Supplementary Note: Single-Residue Mutations in a Nanobody Against the FAD Assembly Factor SdhE

Target, SdhE from Candidatus Endolissoclinum faulkneri: MTKALEARKKQLRYRSTHTGSKDTELILGQFANKHLESLGESDLDKYEHLLNIEHNLLYRLITNKKIPDKELDTSVLQMLRMLTLNCIK
Starting nanobody (VHH), numbered sequentially like the target: QVQLQESGGGLVQAGGSLRLSCAASGSISNLLAMGWYRQAPGKLRELVAAILDTGIARYADSVKGRFTISRDNAKNTVYLQMNSLKAEDTAVYYCNAVVLIRGRLESYWGQGTQVTVSS

Backbone model:
């Protein structure tokens, strides 16, 4: 793993726990802790895209309260949804 | 690279039961999660049940207490036991699997199986 890739994963891990709401930080933090280290750049791009969208929309997407647009309906989002289904009231 | 085949759908009276199966084949060594979605005509597709590689099962509120997801690792098959069926459970049910292959998360879908609950 290159130093650039390690630095990117470290930054994404930090962002996963600093999203601006407790519920999204819990969900994203658990995902990052379990999976982020093993992801390749393509999935890191998908994950970063999700972190870049508006926080309320992100929350609704990962908690199964909104159907994603085609570009957001990725394997990363699908894993997040299964990981968190009905975990947060 | 992964193929999912649903079976077990059909017509059943309200209050009845059905058991859906989803058999996975192909490159499945790192299966992280499997779940069931459903979509009724004119409605949005919804995730109703999921089972993680740890064995933890999760359910949408609309099916909790009535549906049970389980996994047979020897057969790479996931089951959805649906009890106390209601008319609102009528939908096409889709199996979805998320697999980690060489650092990539891959998602696979079955073709769906119809469940129809008559009153």
């Amino acid at each position: 793993m290159t130093k650039a890739l390690e630095a990117r994963k470290k930054q994404l891990r930090y962002r996963s726990t600093h999203t601006g709401s407790k519920d999204t930080e819990l969900i994203l933090g658990q995902f990052a802790n379990k999976h982020l280290e093993s992801l390749g750049e393509s999935d890191l791009d998908k994950y970063e895209h999700l972190l870049n969208i508006e926080h309320n929309l992100l929350y609704r997407l990962i908690t199964n309260k909104k159907i994603p647009d085609k570009e957001l309906d990725t394997s990363v989002l699908q894993m997040l949804r299964m990981l968190t289904l009905n975990c947060i009231k | 690279q992964v193929q999912l085949q649903e079976s077990g759908g059909g017509l059943v009276q309200a209050g009845g039961s059905l058991r859906l199966s989803c058999a996975a084949s192909g490159s499945i060594s790192n299966l992280l999660a499997m779940g069931w979605y459903r979509q009724a005509p004119g409605k949005l597709r919804e995730l109703v049940a999921a089972i993680l590689d740890t064995g933890i099962a999760r359910y949408a509120d609309s099916v909790k207490g009535r549906f049970t997801i389980s996994r047979d690792n020897a057969k790479n098959t996931v089951y959805l036991q649906m009890n106390s069926l209601k008319a609102e459970d009528t939908a096409v049910y889709y199996c979805n699997a998320v697999v980690l292959i060489r650092g990539r998360l891959e998602s696979y879908w079955g073709q769906g199986t119809q469940v129809t609950v008559s009153s």

All structures were modelled, and every effect on binding was predicted by scoring those modelled interfaces; nothing was measured.

1. The first candidate carried A57T in CDR2 of the starting nanobody, which served as the baseline. Ala57 had no steady contact with the target. The candidate was level with the baseline by the score, and the baseline was kept. Thr57 likewise found no steady target contact, although the binder's Leu52 now also packed against the target's Met82. A small side chain replaced by a slightly larger, polar one away from the target probably had little to alter.

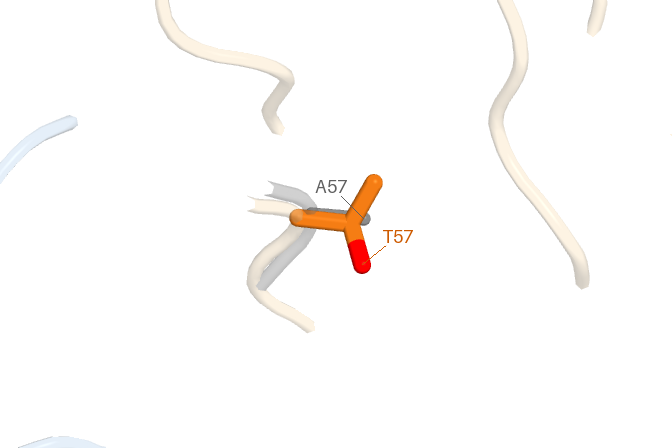
Close-up of A57T, with the old side chain in gray and the new one in orange; no target residue is close enough to be drawn. The close-ups each come from a single predicted structure, whose polar contacts are dashed; the text follows the consensus of the predictions, so the two can differ.

2. The second candidate carried A50F, also in CDR2. Ala50 lay against the target's Met82. The mutation brought a large predicted loss, and the baseline was unchanged. The model no longer placed the nanobody confidently, so no new contacts could be read. Phe is much bulkier than Ala, and the space beside Met82 was probably too small for it.

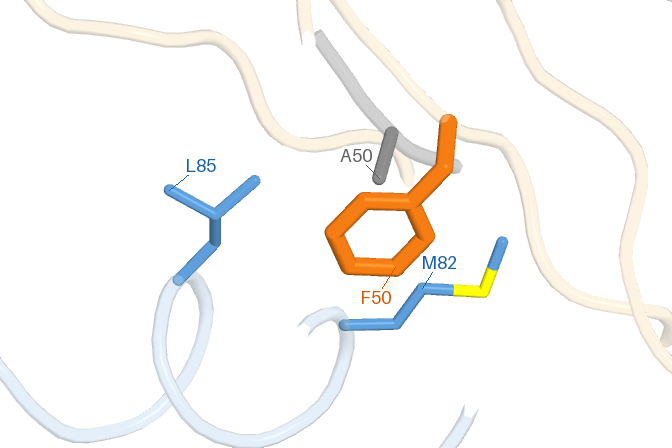
Close-up of A50F, with the target's Met82 and Leu85 drawn.

3. The next candidate carried S107V, near the end of CDR3. Ser107 packed against the target's Ser75 and hydrogen-bonded to its Gln78. The candidate ranked better, and S107V was carried into the baseline. Val107 gave up that hydrogen bond but packed against both Ser75 and Gln78, while the binder's Asn96 formed a hydrogen bond to Gln78. The added nonpolar surface of Val may have outweighed the lost polar contact, though neighbouring contacts shifted too.

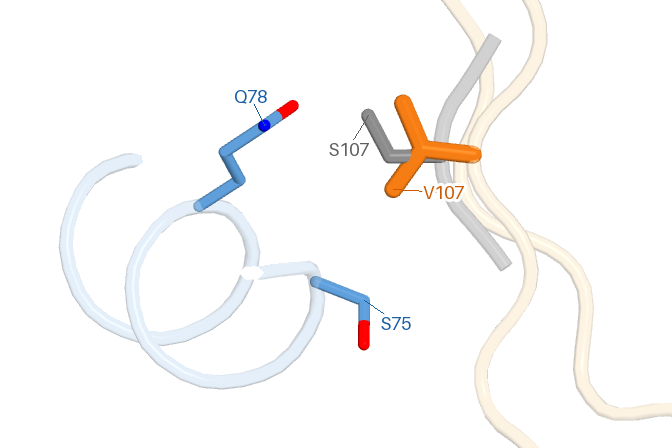
Close-up of S107V, with the target's Ser75 and Gln78 drawn.

4. L32H changed a CDR1 residue. In the new baseline, Leu32 packed against the target's His35 and Met79. Predicted affinity fell sharply, and the mutation was not kept. His32 still touched both residues, so the contact pattern alone does not explain the loss. A likely reason is that His is more polar than Leu, and so a poorer partner for the nonpolar Met79.

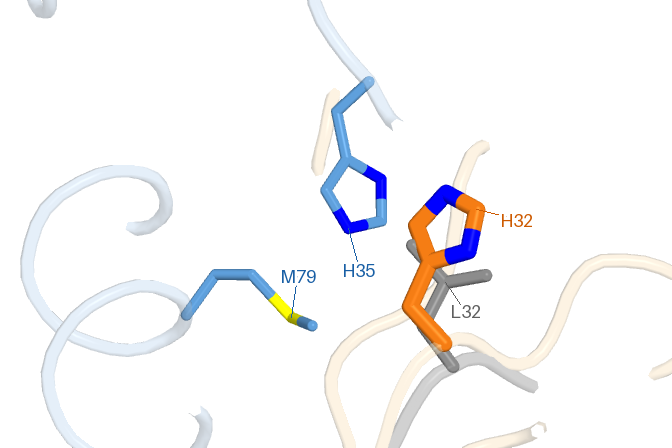
Close-up of L32H, with the target's His35 and Met79 drawn.

5. V98F altered the middle of CDR3. Val98 packed against two target methionines, Met79 and Met82. The candidate was expected to be a stronger binder, and V98F joined S107V in the baseline. Phe98 kept both methionines and added Gln78. Elsewhere, the binder's Leu105 gained packing on Ser75 and Met79, while Ala33 lost its contact with Met79. The larger aromatic ring probably covered more of the nonpolar methionine surface than Val could.

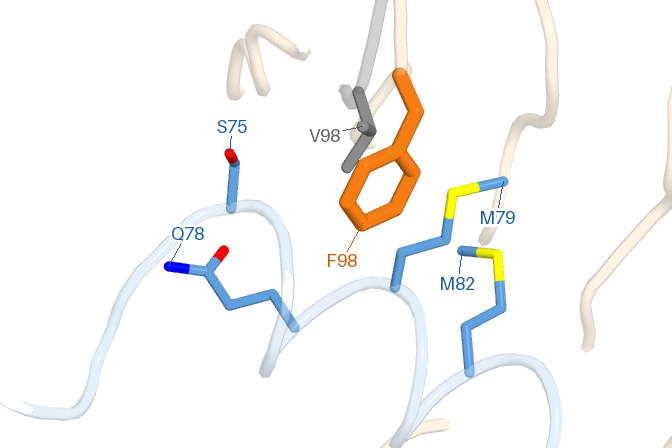
Close-up of V98F, with the target's Ser75, Gln78, Met79 and Met82 drawn.

6. T54Y was made in CDR2, where Thr54 made only slight contact with the target's Lys34. The candidate was indistinguishable from the baseline by the score, which therefore stood. Tyr54 also met Lys34 only lightly. The much larger side chain seems to have found little extra target surface at this edge of the interface.

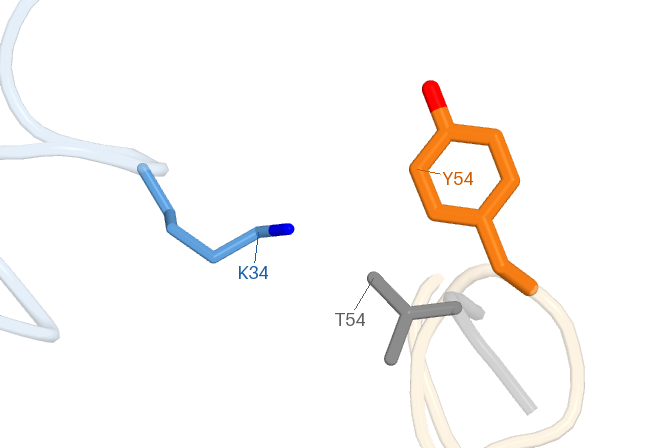
Close-up of T54Y, with the target's Lys34 drawn.

7. L32F returned to CDR1. In the current baseline, Leu32 packed against the target's Met79. The candidate ranked far worse and was set aside. Its modelled placement was not confident, leaving no reliable contacts to describe. Phe is as nonpolar as Leu but larger, so size or shape, rather than polarity, may have been the difficulty here.

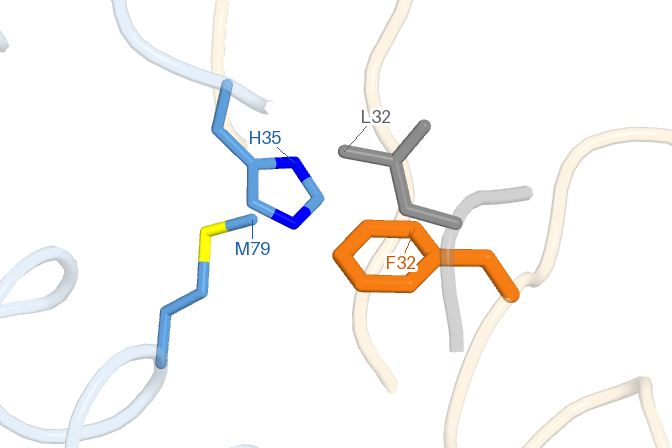
Close-up of L32F on the baseline of that stage, with the target's His35 and Met79 drawn.

8. L52F was made in CDR2, where Leu52 packed against the target's Leu83. This was a predicted gain, and L52F entered the baseline beside S107V and V98F. Phe52 kept Leu83 and also reached Met82. The broader aromatic side chain probably buried more nonpolar surface across these two neighbours.

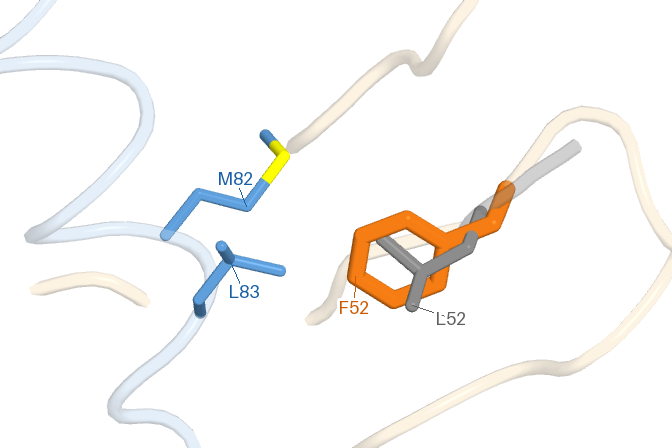
Close-up of L52F, with the target's Met82 and Leu83 drawn.

9. R104K exchanged one positively charged CDR3 residue for another. Arg104 only grazed the target's Asp43. Predicted affinity was essentially unchanged, and Arg104 was retained. Lys104 sat near the target's Lys46, a like charge that would not be expected to help. Because the charge was preserved and the original contact was slight, a small effect is unsurprising.

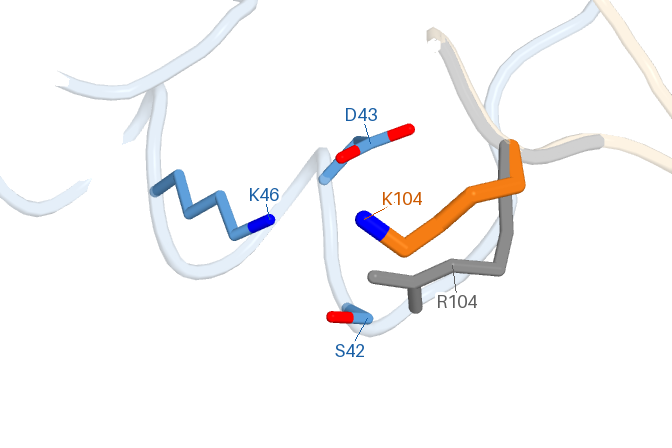
Close-up of R104K, with the target's Ser42, Asp43 and Lys46 drawn.

10. L105K put a charged residue at another CDR3 position. The backbone of Leu105 hydrogen-bonded to the target's Asp43 and Ser75, while its side chain packed against Ser75, Val76 and Met79. The candidate was far inferior by the score, and the baseline held. No confident placement was obtained. Lys carries a positive charge that is costly to bury among nonpolar groups such as Val76 and Met79, which probably accounts for the loss.

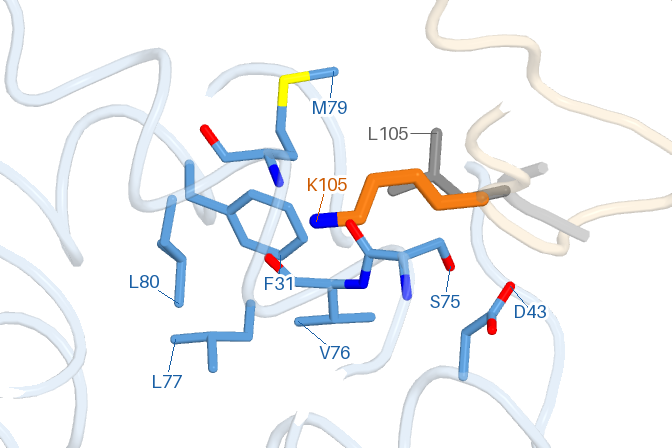
Close-up of L105K, with the variant laid onto the earlier design's pose and the target's Phe31, Asp43, Ser75, Val76, Leu77, Met79 and Leu80 drawn.

11. V107S restored the original residue at position 107, now alongside Phe98 and Phe52. Val107 packed against the target's Ser75. The candidate ranked worse, so Val107 stayed. Ser107 still packed against Ser75, and it gained a backbone hydrogen bond to that residue and a hydrogen bond to Gln78; the binder's Tyr37 lost its packing on Met82. More hydrogen bonds did not mean a better prediction. As in the third candidate, the nonpolar side chain was favored, perhaps because Ser offers less nonpolar surface.

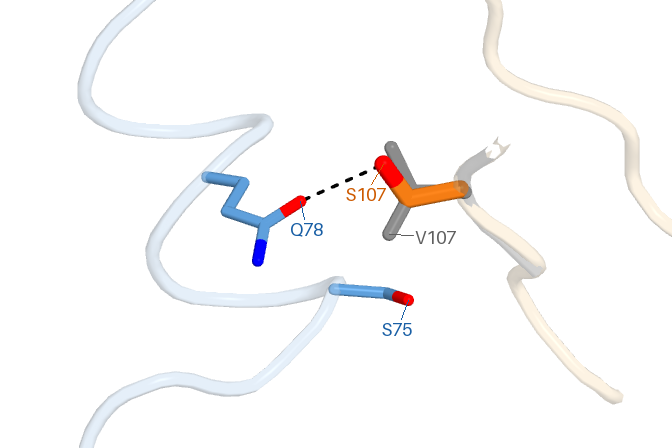
Close-up of V107S, with the target's Ser75 and Gln78 drawn.

12. F98I tested an aliphatic side chain in CDR3. Phe98 packed against the target's Gln78, Met79 and Met82. The predicted loss was large, and Phe98 was kept. Ile98 touched the same three residues, so its own contacts do not explain the result, although the binder's Leu105 lost its packing on Ser75 and Met79. Ile lacks the aromatic ring of Phe, which may matter beside the methionines.

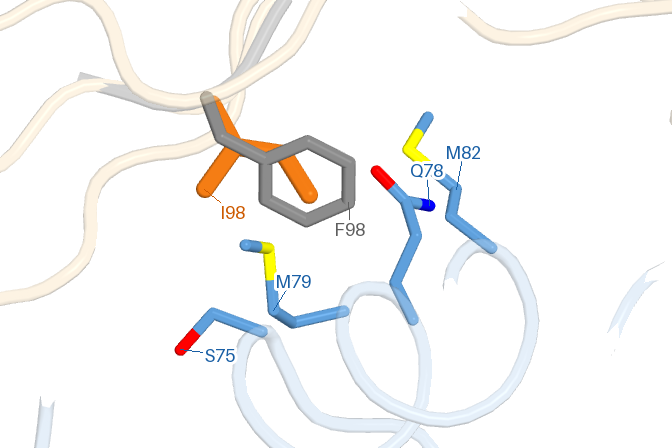
Close-up of F98I, with the target's Ser75, Gln78, Met79 and Met82 drawn.

13. Y59F removed a hydroxyl group at the end of CDR2. Tyr59 made slight contact with the target's Leu85 and Asn86. The candidate scored about the same as the baseline, which was left as it was. Phe59 still brushed Leu85 but no longer Asn86, while the binder's Phe52 picked up a contact with Asn86. The hydroxyl group apparently contributed little at this position.

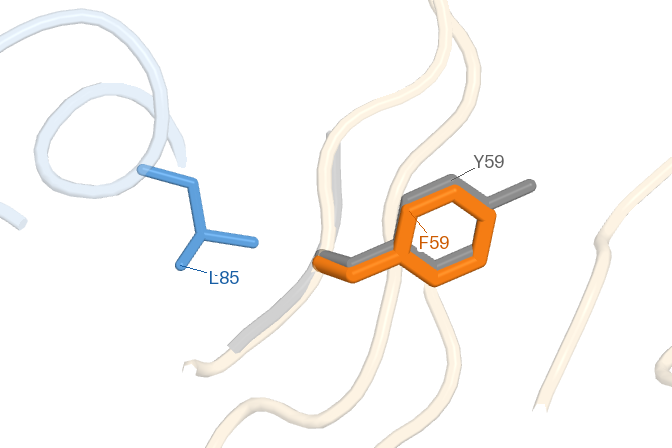
Close-up of Y59F, with the target's Leu85 drawn.

14. L32F was tried again, this time with Phe52 present. Leu32 packed against the target's His35 and Met79. Once more the candidate was expected to be a much weaker binder, and Leu32 remained. This time Phe32 was modelled against the same two residues, but the binder's Phe52 lost its packing on Leu83. The larger ring may have disturbed its surroundings, though the contacts do not settle the matter.

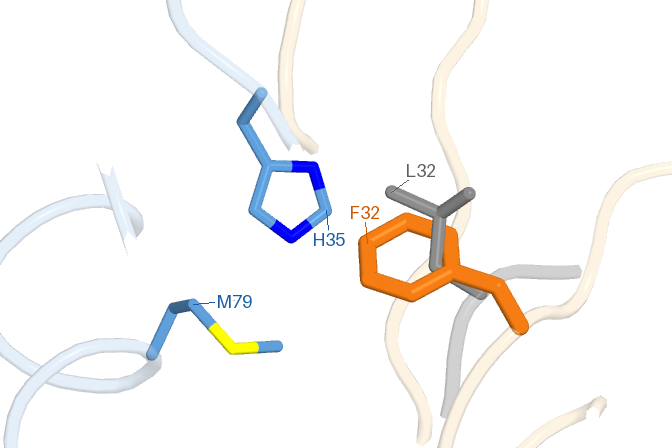
Close-up of L32F with Phe52 present, with the target's His35 and Met79 drawn.

15. E106N replaced a negatively charged CDR3 residue with a neutral polar one. Glu106 barely met the target's Ser75. No meaningful change was predicted, and Glu106 was kept. Asn106 made the same marginal contact, so the negative charge appears to have mattered little there.

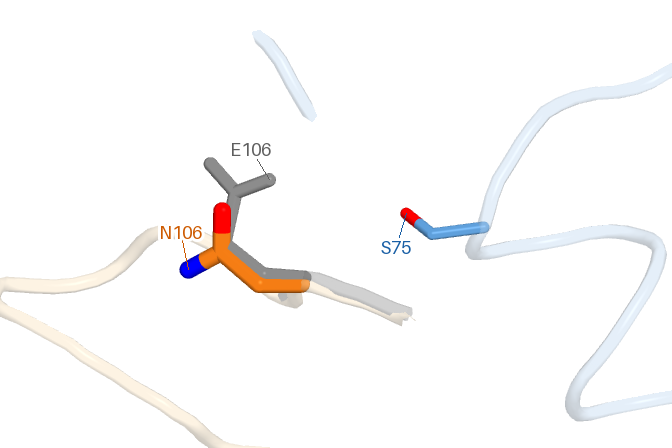
Close-up of E106N, with the target's Ser75 drawn.

16. L32I gave CDR1 a differently branched aliphatic side chain. Leu32 packed against the target's His35 and Met79. The candidate matched the baseline by the score, and Leu32 was retained. Ile32 kept Met79 but not His35, and the binder's Arg58 gained a hydrogen bond to Asn86. Ile is as nonpolar as Leu and similar in size, which probably explains why it was tolerated where His and Phe were not.

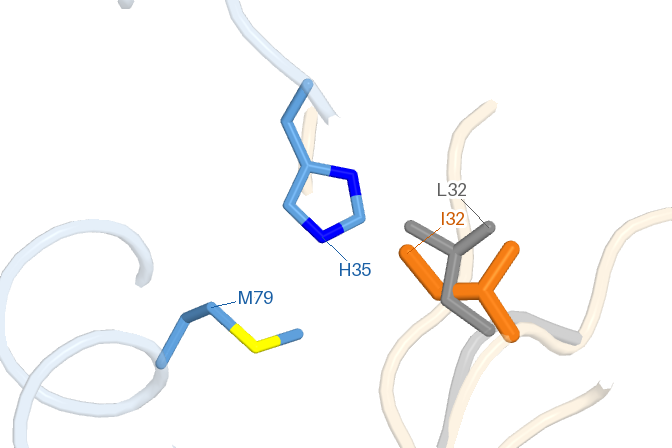
Close-up of L32I, with the target's His35 and Met79 drawn.

17. F98S placed a small polar residue in CDR3. Phe98 packed against the target's Gln78, Met79 and Met82. Predicted affinity dropped steeply, and the mutation was rejected. The model gave no confident placement. Ser probably offers too little nonpolar surface to replace Phe beside the two methionines.

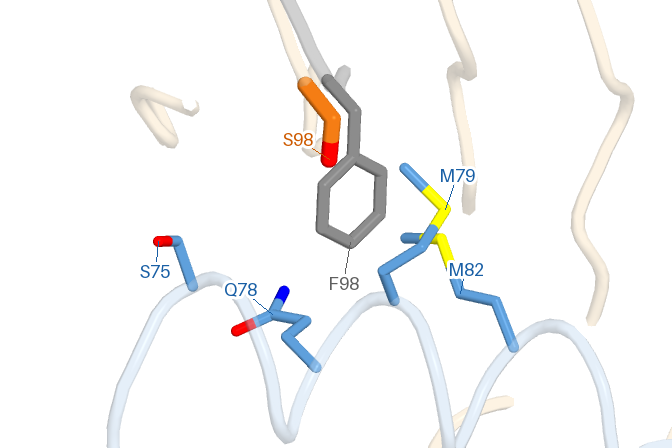
Close-up of F98S, with the target's Ser75, Gln78, Met79 and Met82 drawn.

The best design overall combined S107V, V98F and L52F, and it ranked far better than the starting nanobody by prediction: QVQLQESGGGLVQAGGSLRLSCAASGSISNLLAMGWYRQAPGKLRELVAAIFDTGIARYADSVKGRFTISRDNAKNTVYLQMNSLKAEDTAVYYCNAFVLIRGRLEVYWGQGTQVTVSS

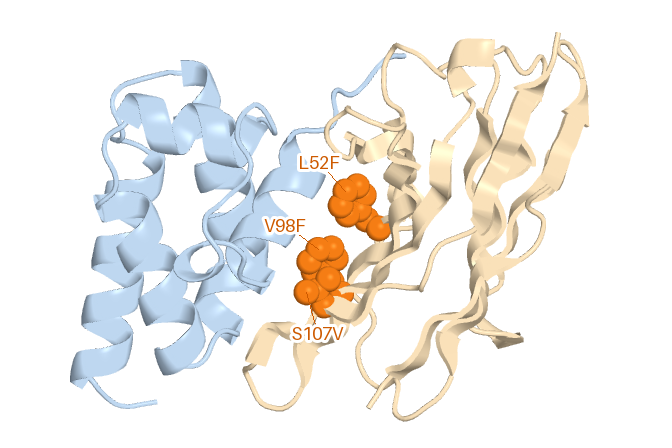
The whole final complex, with the target in pale blue, the nanobody in pale orange and the side chains that differ from the start as orange spheres.

For this target, the predictions favor a binder that covers the nonpolar surface around Met79, Met82 and Leu83. Position 98 carried much of the interface: Phe outranked Val, Ile and Ser, so a large aromatic side chain is the best choice tested. Position 52 also favored Phe over Leu. Position 32 needs a medium-sized aliphatic residue; Leu and Ile were equivalent, whereas His and Phe are to be avoided. Position 107, beside Ser75 and Gln78, favored Val over Ser in both backgrounds, even at the cost of a hydrogen bond.

Position 50 should stay small, since Phe was strongly disfavored, and position 105 should stay nonpolar, since Lys was too. Single mutations at positions 54, 57, 59, 104 and 106 changed little, so these edge sites offer some freedom but, on this evidence, little gain. The final model also showed Asp53 in a salt bridge with the target's Lys34, and Gly103 in a backbone hydrogen bond with Gly40; neither was tested, but both seem sensible to preserve.